# Designing an antibody Fv against an ANTAR domain-containing protein

The target is an ANTAR domain-containing protein from Nitrospirota, and the sequence here may cover just one of its domains.

Target sequence: MKHELADEEKRMRKLRMVVDLTQAILLQADLTMREAFDLIKEARETALNLFPGKGDVFDLVYAPRFKRIISERFVIVGGRRDS

Starting antibody, heavy and light variable domains: VH: QVQLVQSGAEVKKPGSSVKVSCKASGGTFGRSAISWVRQAPGQGLEWMGWILAFSGSTNYAQKFQGRVIITADESSNTAYMELNSLKSEDTAVYYCAKAKLFVSSFPGYNAAMYFEIWGQGTMVTVSS VL: DIVLTQTPLSLPVSLGDQASISCRSSQSLLDSFGNNALHWYLQKPGQSPKLLIYKASNRASGVPDRFSGSGSGTDFTLKISRVEAEDLGVYFCSQAKNIDSITFGAGTKLELK

Structure prediction before any mutation:
């Protein structure tokens, strides 16, 4: 249906905006590691509201990008903190 | 050290369009949000929308939805605001501003921002 | 939309006076991280706005310590301990709790008596 395709396109645009804004915040904001994880959780919940049942897609497609940013800004538990 | 330099003043007729530029100097837009805010004579500040320059994602104030187009060209470090179907009420100084983002936990997905660096403003006059 | 109500709209002062400007929000701007999404800008005559205070109480880089912000939730105050000539202009509070609706107060004009 043309209306369902238009609605899906609107939801996809919002998802891209949420993901892009999350990336921008993670790269530039003063935040703690806890705040960074809470932001990612909020972004994931928003994505699931837009596309129910697609949590595994979010975890596969977008989560690795955010985790890389976190590892670049914070020392990850299990690695050397001083390095 | 980043400065925002805007294009010069414009005089426009009702029904026409205007496109104002905002160039970053002494740095880049990077992962910043660039926002557009206007100020009509004798009035306060009115937010129009923002863009994430690195991705092209935009968000527009409801009042301007359908009339405003915000774009960015990363290769030239320049953001643009185009306002269509101009009316005399659109006579204002138009500012670009580089936003600083911070995390928030308000219900729903929210990112709070404040405008750290402002351009010098561009006067747009709409008259018959 | 979140409405910000500034008082007073005009504040005549003498140099060296203390000044106090109020901003009241129609909704709480305090999040669960303890941040208030309320910011203050100064627009000097003939100039663009300049950031003074972000997240209610943090001075922006280069802002003198005679400026202080306080308040939480719905009631916020900007104080200037000793007004100087360079402080004259219009002060705006702003909120960006929701990214879809950024709003400003009507402004407070700080001017000489």
């Amino acid at each position: 249906m043309k209306h369902e395709l238009a609605d899906e396109e609107k939801r996809m645009r919002k998802l891209r905006m949420v993901v892009d804004l999350t990336q921008a915040i993670l790269l530039q904001a003063d935040l703690t590691m806890r705040e960074a994880f809470d932001l990612i959780k909020e972004a994931r919940e928003t994505a699931l509201n837009l596309f129910p049942g697609k949590g595994d897609v979010f975890d596969l497609v977008y989560a690795p990008r955010f985790k890389r940013i976190i590892s670049e800004r914070f020392v990850i538990v299990g690695g050397r903190r001083d390095s | 050290q980043v400065q925002l330099v805007q294009s010069g003043a414009e005089v426009k007729k009702p029904g026409s369009s205007v496109k104002v530029s905002c160039k970053a100097s002494g740095g880049t837009f990077g992962r910043s949000a660039i926002s557009w805010v206007r100020q009509a004579p004798g009035q306060g500040l009115e937010w129009m929308g923002w863009i994430l320059a690195f991705s092209g994602s935009t968000n527009y104030a409801q009042k301007f939805q359908g009339r405003v187009i915000i774009t960015a060209d990363e290769s030239s470090n320049t953001a643009y605001m185009e306002l269509n179907s101009l009316k005399s009420e659109d006579t204002a100084v138009y500012y670009c501003a580089k936003a600083k983002l911070f995390v928030s936990s308000f219900p729903g997905y929210n990112a709070a921002m404040y405008f750290e660096i402002w351009g010098q403003g561009t006067m747009v006059t709409v008259s018959s | 939309d979140i409405v910000l109500t500034q008082t007073p709209l005009s504040l005549p002062v003498s140099l060296g006076d203390q000044a106090s400007i109020s901003c009241r929000s129609s909704q709480s701007l305090l999040d669960s991280f303890g941040n208030n999404a309320l910011h203050w800008y100064l627009q000097k005559p003939g100039q663009s706005p300049k950031l003074l205070i972000y997240k209610a109480s943090n001075r922006a880089s280069g802002v003198p310590d005679r400026f202080s912000g306080s308040g939480s939730g719905t009631d916020f105050t900007l104080k200037i301990s000793r007004v100087e000539a360079e402080d004259l202009g219009v002060y705006f509070c702003s909120q960006a709790k929701n990214i879809d609706s950024i709003t400003f107060g009507a402004g407070t004009k700080l001017e000489l008596k």

The site is mostly helical. On the target, M17, V18, L21, A24, I25 and L27 offer a nonpolar surface, interspersed with polar residues such as D20, T22 and Q28. The antibody meets it mainly through its heavy-chain CDR loops. Numbering runs sequentially along each chain, without an antibody numbering scheme.

All structures and outcomes here are computational predictions about the interface, not measurements. Each candidate is built from and compared with the baseline, the best design up to that point.

## Heavy S55I, heavy L101V and light I99F

Q: Do these mutations compromise predicted binding relative to the baseline?

A: Yes, they compromise it. Heavy S55 in CDR-H2 hydrogen-bonds to target D20, whereas isoleucine can only rest against D20 and Q23. In CDR-H3, heavy L101 covers target L21, A24 and I25, but the shorter valine reaches only I25. Light F99 keeps the isoleucine's contacts with target M17 and L21. Either heavy-chain loss could contribute, and the baseline stays.

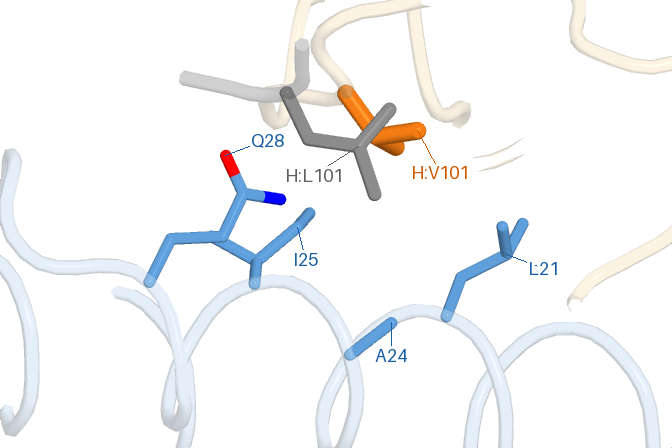
Heavy L101V near target L21, A24, I25 and Q28, with the old side chain gray, the new one orange and target residues blue. Only one of the repeated predictions is pictured each time, with dashes for its possible hydrogen bonds; the text counts only contacts that most of the models share.

## Heavy S57R

Q: Is there any predicted binding benefit from heavy S57R?

A: No benefit, no harm. This CDR-H2 serine hydrogen-bonds to target D20. Arginine makes a salt bridge there instead and lies against target R16 and M17. It also brings its positive charge near that of R16, which may cancel the gain. The mutation is not kept.

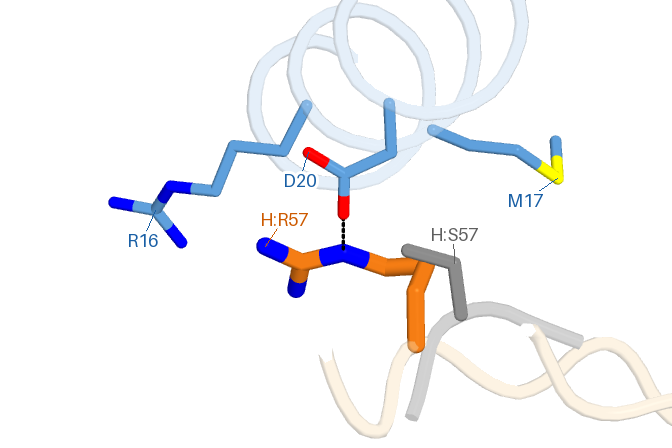
Heavy S57R beside target R16, M17 and D20.

## Heavy L52G, F102V and A111G

Q: Would these mutations help or hurt the modelled interaction?

A: Hurt, and badly. In the baseline, heavy L52 sits against target D20 and L21, heavy A111 meets L21 and I25, and heavy F102 grazes I25 and A29. The candidate cannot be placed reliably on the target and is dropped. Glycines remove side chains and loosen loops, so lost nonpolar cover is a plausible cause.

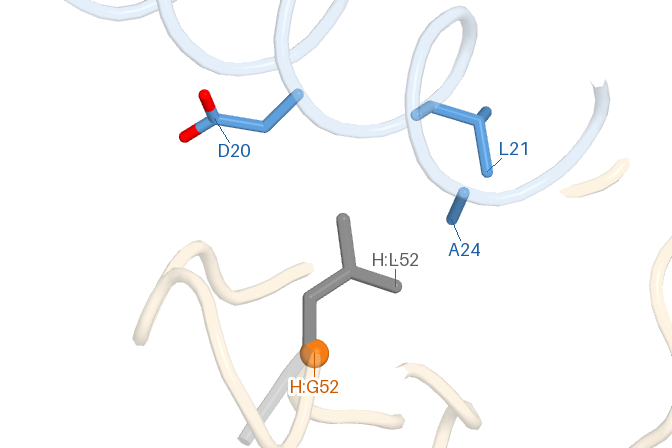
Heavy L52G, laid onto the baseline pose, with target D20, L21 and A24.

## Heavy L52I, L101K and F102Y

Q: Does this combination weaken predicted binding?

A: Yes, severely. No dependable pose emerges, so the new contacts are unknown. Isoleucine and tyrosine are fairly conservative replacements, while heavy K101 puts a charge where leucine faces nonpolar target L21, A24 and I25. That makes lysine the natural suspect, though it is not tested alone. The baseline stands.

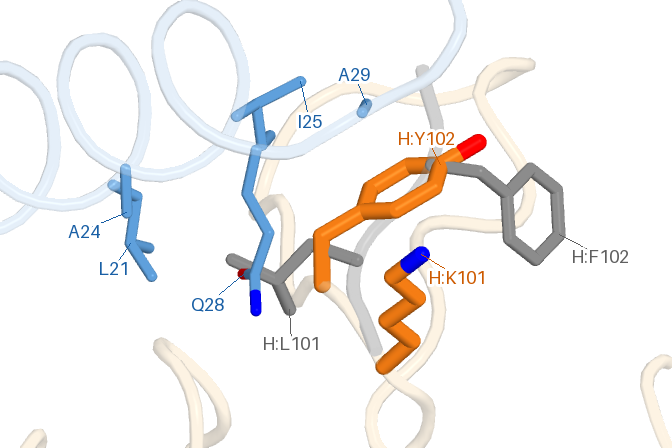
Heavy L101K and F102Y with target L21, A24, I25, Q28 and A29.

## Heavy S55G, S57V and Y109R

Q: Does predicted binding gain anything from these mutations?

A: Nothing. Together they are a liability. Heavy Y109 in CDR-H3 lies among target V18, L21, L39, E42, A43 and T46, and hydrogen-bonds to T22 and the helix backbone. Arginine makes no lasting contact, although neighboring heavy N110 picks up a bond to T22.

Both serine hydrogen bonds to target D20 also go: heavy G55 loses touch, and heavy V57 simply leans on M17 and D20. The cost cannot be assigned to one mutation, and none is kept.

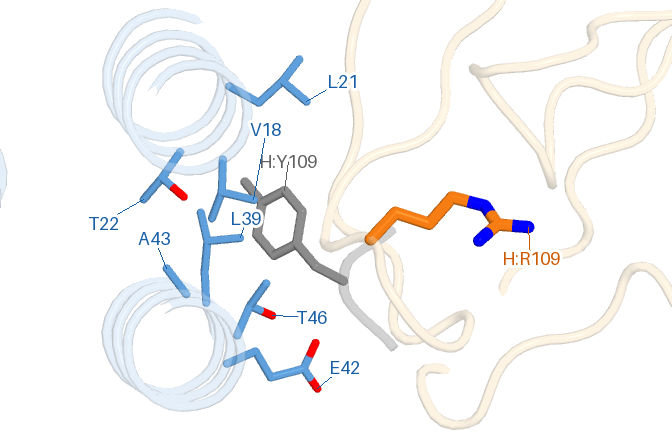
Heavy Y109R with target V18, L21, T22, L39, E42, A43 and T46.

## Heavy L52V, A99S and Y109R

Q: Would this set help or hurt the predicted interaction?

A: Hurt. Heavy R109 gives up the tyrosine's contacts and sits near the like charge of target K14. Heavy V52 only brushes target D20, L21 and A24, and heavy position 99 has no stable contact before or after. Heavy N110 again reaches target T22, but apparently cannot make up for the lost packing. The baseline is unchanged.

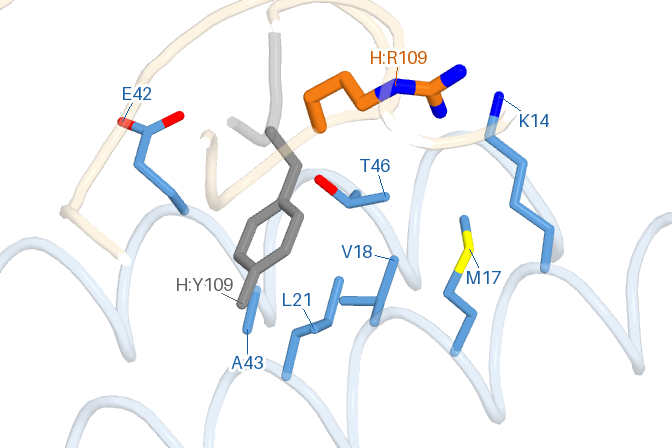
Heavy Y109R with target K14, M17, V18, L21, E42, A43 and T46.

## Heavy S55R, L101K and A111R

Q: Is predicted binding compromised by these mutations?

A: Yes, drastically. The complex has no trustworthy pose. Arginine at heavy 55 could in principle pair with target D20, but heavy 101 and 111 both face target L21 and I25. Long, charged side chains probably suit that greasy surface poorly. The candidate is discarded.

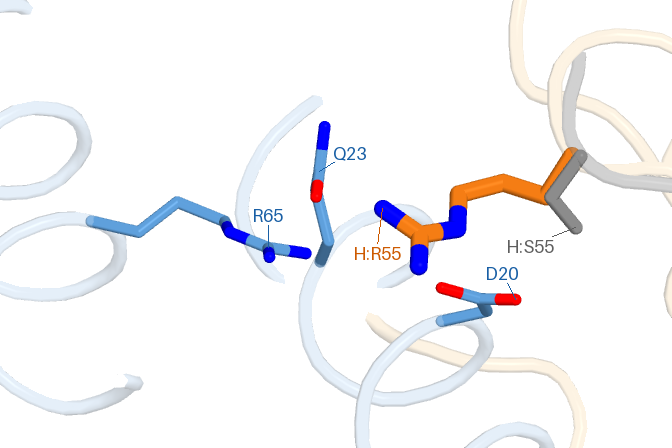
Heavy S55R, laid onto the baseline pose, with target D20, Q23 and R65.

## Heavy S55T

Q: Is any binding benefit expected from heavy S55T?

A: No benefit, but no harm either. Threonine still touches target D20, without the serine's hydrogen bond, so that bond seems dispensable. Elsewhere, heavy Y109 loses its side-chain bond to target T22 while heavy N110 gains one. Serine stays.

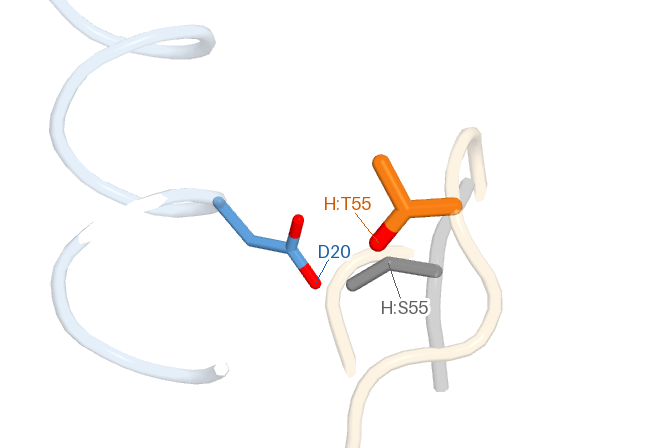
Heavy S55T next to target D20.

## Heavy R31S

Q: Would heavy R31S help or hurt binding in the model?

A: Neither, really. This CDR-H1 arginine rests on target A24 and L27, with a backbone hydrogen bond to Q28. Serine keeps both contacts and also hydrogen-bonds to Q28, suggesting that length and charge matter little here. The baseline retains arginine.

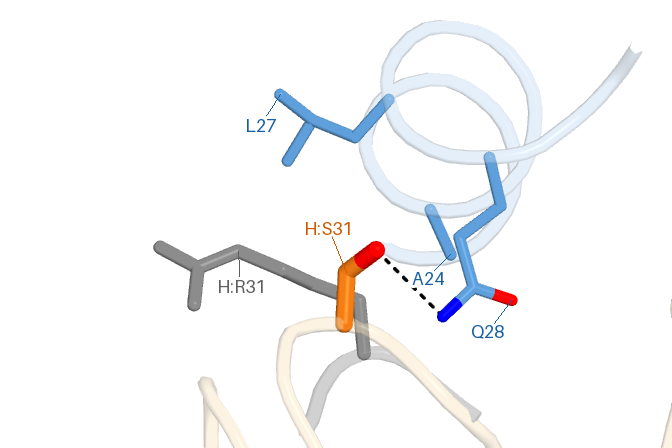
Heavy R31S with target A24, L27 and Q28.

## Heavy R31I, L52V and L101F

Q: Do these mutations undermine predicted binding?

A: Yes, by a wide margin. The candidate finds no convincing pose and is set aside. All three new side chains are hydrophobic, so greasiness alone is evidently not enough. Heavy V52 may be too short for target L21, or heavy F101 too bulky beside A24 and I25, but their effects cannot be separated.

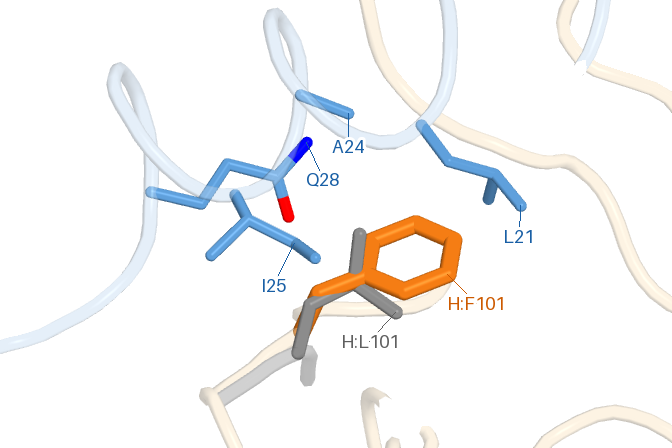
Heavy L101F with target L21, A24, I25 and Q28.

## Heavy F54P

Q: Does heavy F54P bring any predicted binding benefit?

A: No, and no penalty. The CDR-H2 phenylalanine lies on target D20, Q23 and A24, whereas proline touches L27 instead. Heavy F106 also gains contact with target E42. The new contacts may offset the old ones, and the mutation is not adopted.

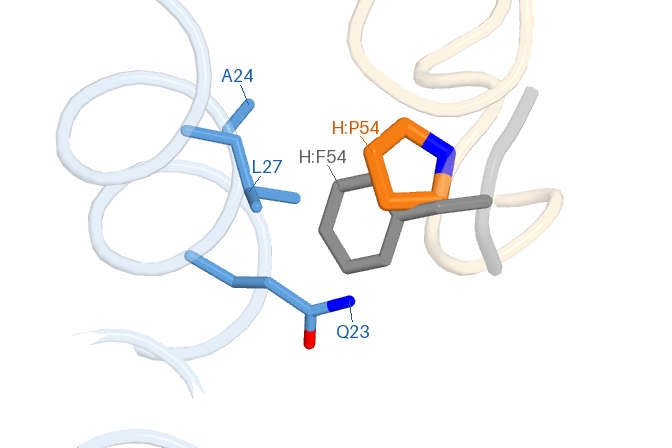
Heavy F54P with target Q23, A24 and L27, the baseline binder laid onto the new pose.

## Heavy S32L, S57R and G108A

Q: Would these mutations help or hurt the predicted interaction?

A: Help. Heavy R57 replaces serine's hydrogen bond to target D20 with a salt bridge and lies along R16 and M17. Heavy L32 loses the serine's faint touch on target Q28, and heavy A108 just grazes target K14, where glycine had no steady contact.

The pose shifts. Heavy K100 gains a salt bridge to target D30, while heavy L52 and L101 leave L21 and heavy R31 nears the like charge of R73. Since heavy S57R alone makes no difference, the gain may come from the other mutations or from the combination reseating the loops. All three enter the baseline.

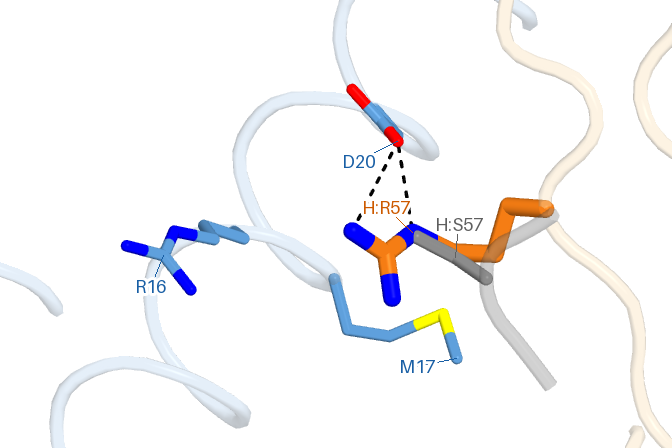
Heavy S57R with target R16, M17 and D20.

## Heavy F54Y

Q: Does heavy F54Y compromise predicted binding relative to the baseline?

A: No, it's an improvement. Phenylalanine touches target D20, Q23, A24 and L27. Tyrosine keeps Q23 and L27, leaves the other two and reaches I69, while heavy L52 regains target L21. The added hydroxyl shows no hydrogen bond to the target, so longer reach or better seating of CDR-H2 is the likelier explanation. Tyrosine joins the baseline.

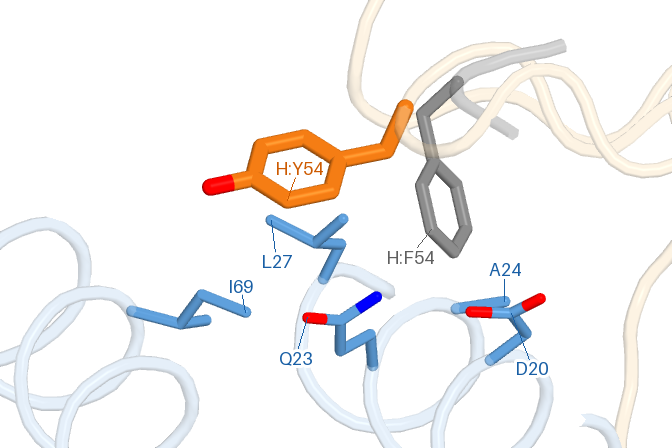
Heavy F54Y with target D20, Q23, A24, L27 and I69.

## Heavy L101R

Q: Is there any modelled binding benefit from heavy L101R?

A: None. It's a major liability. Heavy L101 now rests on target I25 and makes a backbone hydrogen bond to Q28. With arginine, no reliable pose is found, and this time a single mutation is responsible. Alongside the valine, lysine and phenylalanine candidates, this suggests a need for a nonpolar side chain of leucine's size and shape. Leucine stays.

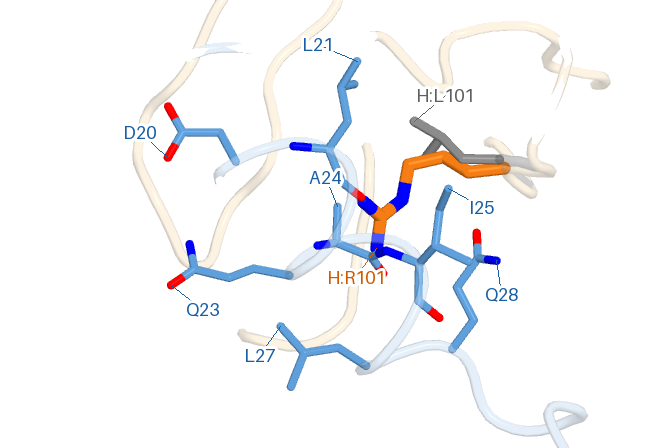
Heavy L101R, laid onto the baseline pose, with target D20, L21, Q23, A24, I25, L27 and Q28.

## Heavy Y54F, S104G and Y109T

Q: Would these mutations help or hurt computed binding?

A: Hurt. Heavy F54 returns to target D20 and A24 but gives up I69. Heavy T109 keeps only target L21, losing the tyrosine's contacts with V18 and T46 and its hydrogen bonds to K14 and T22. Heavy position 104 has no steady contact either way, and the pose shifts. Both tyrosine replacements plausibly contribute, and the baseline is retained.

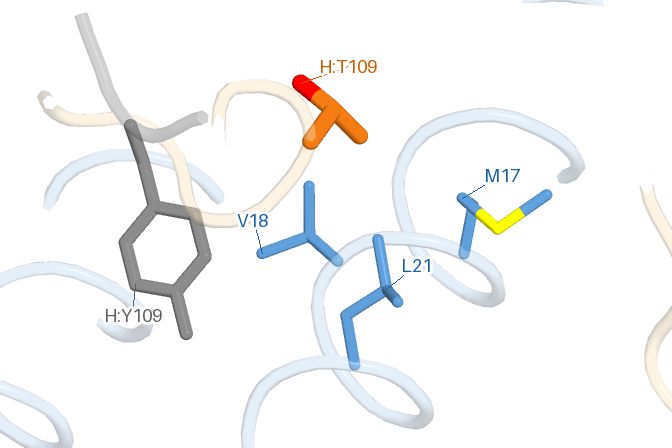
Heavy Y109T with target M17, V18 and L21, the baseline binder laid onto the new pose.

## The final design

The best design carries heavy S32L, F54Y, S57R and G108A, with the light chain unchanged. Its predicted binding is far better than that of the starting antibody, with moderate confidence in the modelled interface.

Final sequences: VH: QVQLVQSGAEVKKPGSSVKVSCKASGGTFGRLAISWVRQAPGQGLEWMGWILAYSGRTNYAQKFQGRVIITADESSNTAYMELNSLKSEDTAVYYCAKAKLFVSSFPAYNAAMYFEIWGQGTMVTVSS VL: DIVLTQTPLSLPVSLGDQASISCRSSQSLLDSFGNNALHWYLQKPGQSPKLLIYKASNRASGVPDRFSGSGSGTDFTLKISRVEAEDLGVYFCSQAKNIDSITFGAGTKLELK

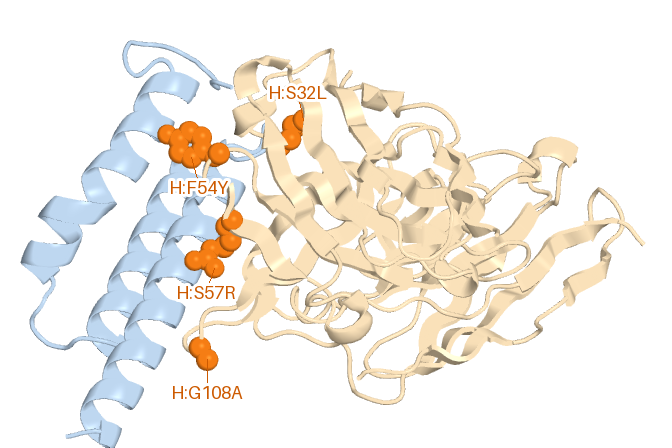
The whole final complex, with the target pale blue, the binder pale orange and side chains that differ from the start as orange spheres.

## What this target wants from a binder

The predictions favor well-fitted nonpolar side chains over target L21, A24 and I25, supplied by heavy L52, L101 and A111 and light I99. Heavy L101 has the most direct support. Tyrosine is favored at heavy 54, reaching target I69, and probably at heavy 109, where it combines packing with hydrogen bonds, although that position is only changed alongside others.

Positive charge fits opposite the target's acidic residues, with heavy R57 at D20 and heavy K100 at D30, though heavy S57R alone brings no predicted gain. Heavy 31 tolerates serine and heavy 55 threonine in the starting design.

Above all, the predictions argue against arginine at heavy 101. With less certainty, they also disfavor other charges over the nonpolar patch, resizing heavy L101, shrinking heavy L52 or A111, and removing the ring of heavy Y109.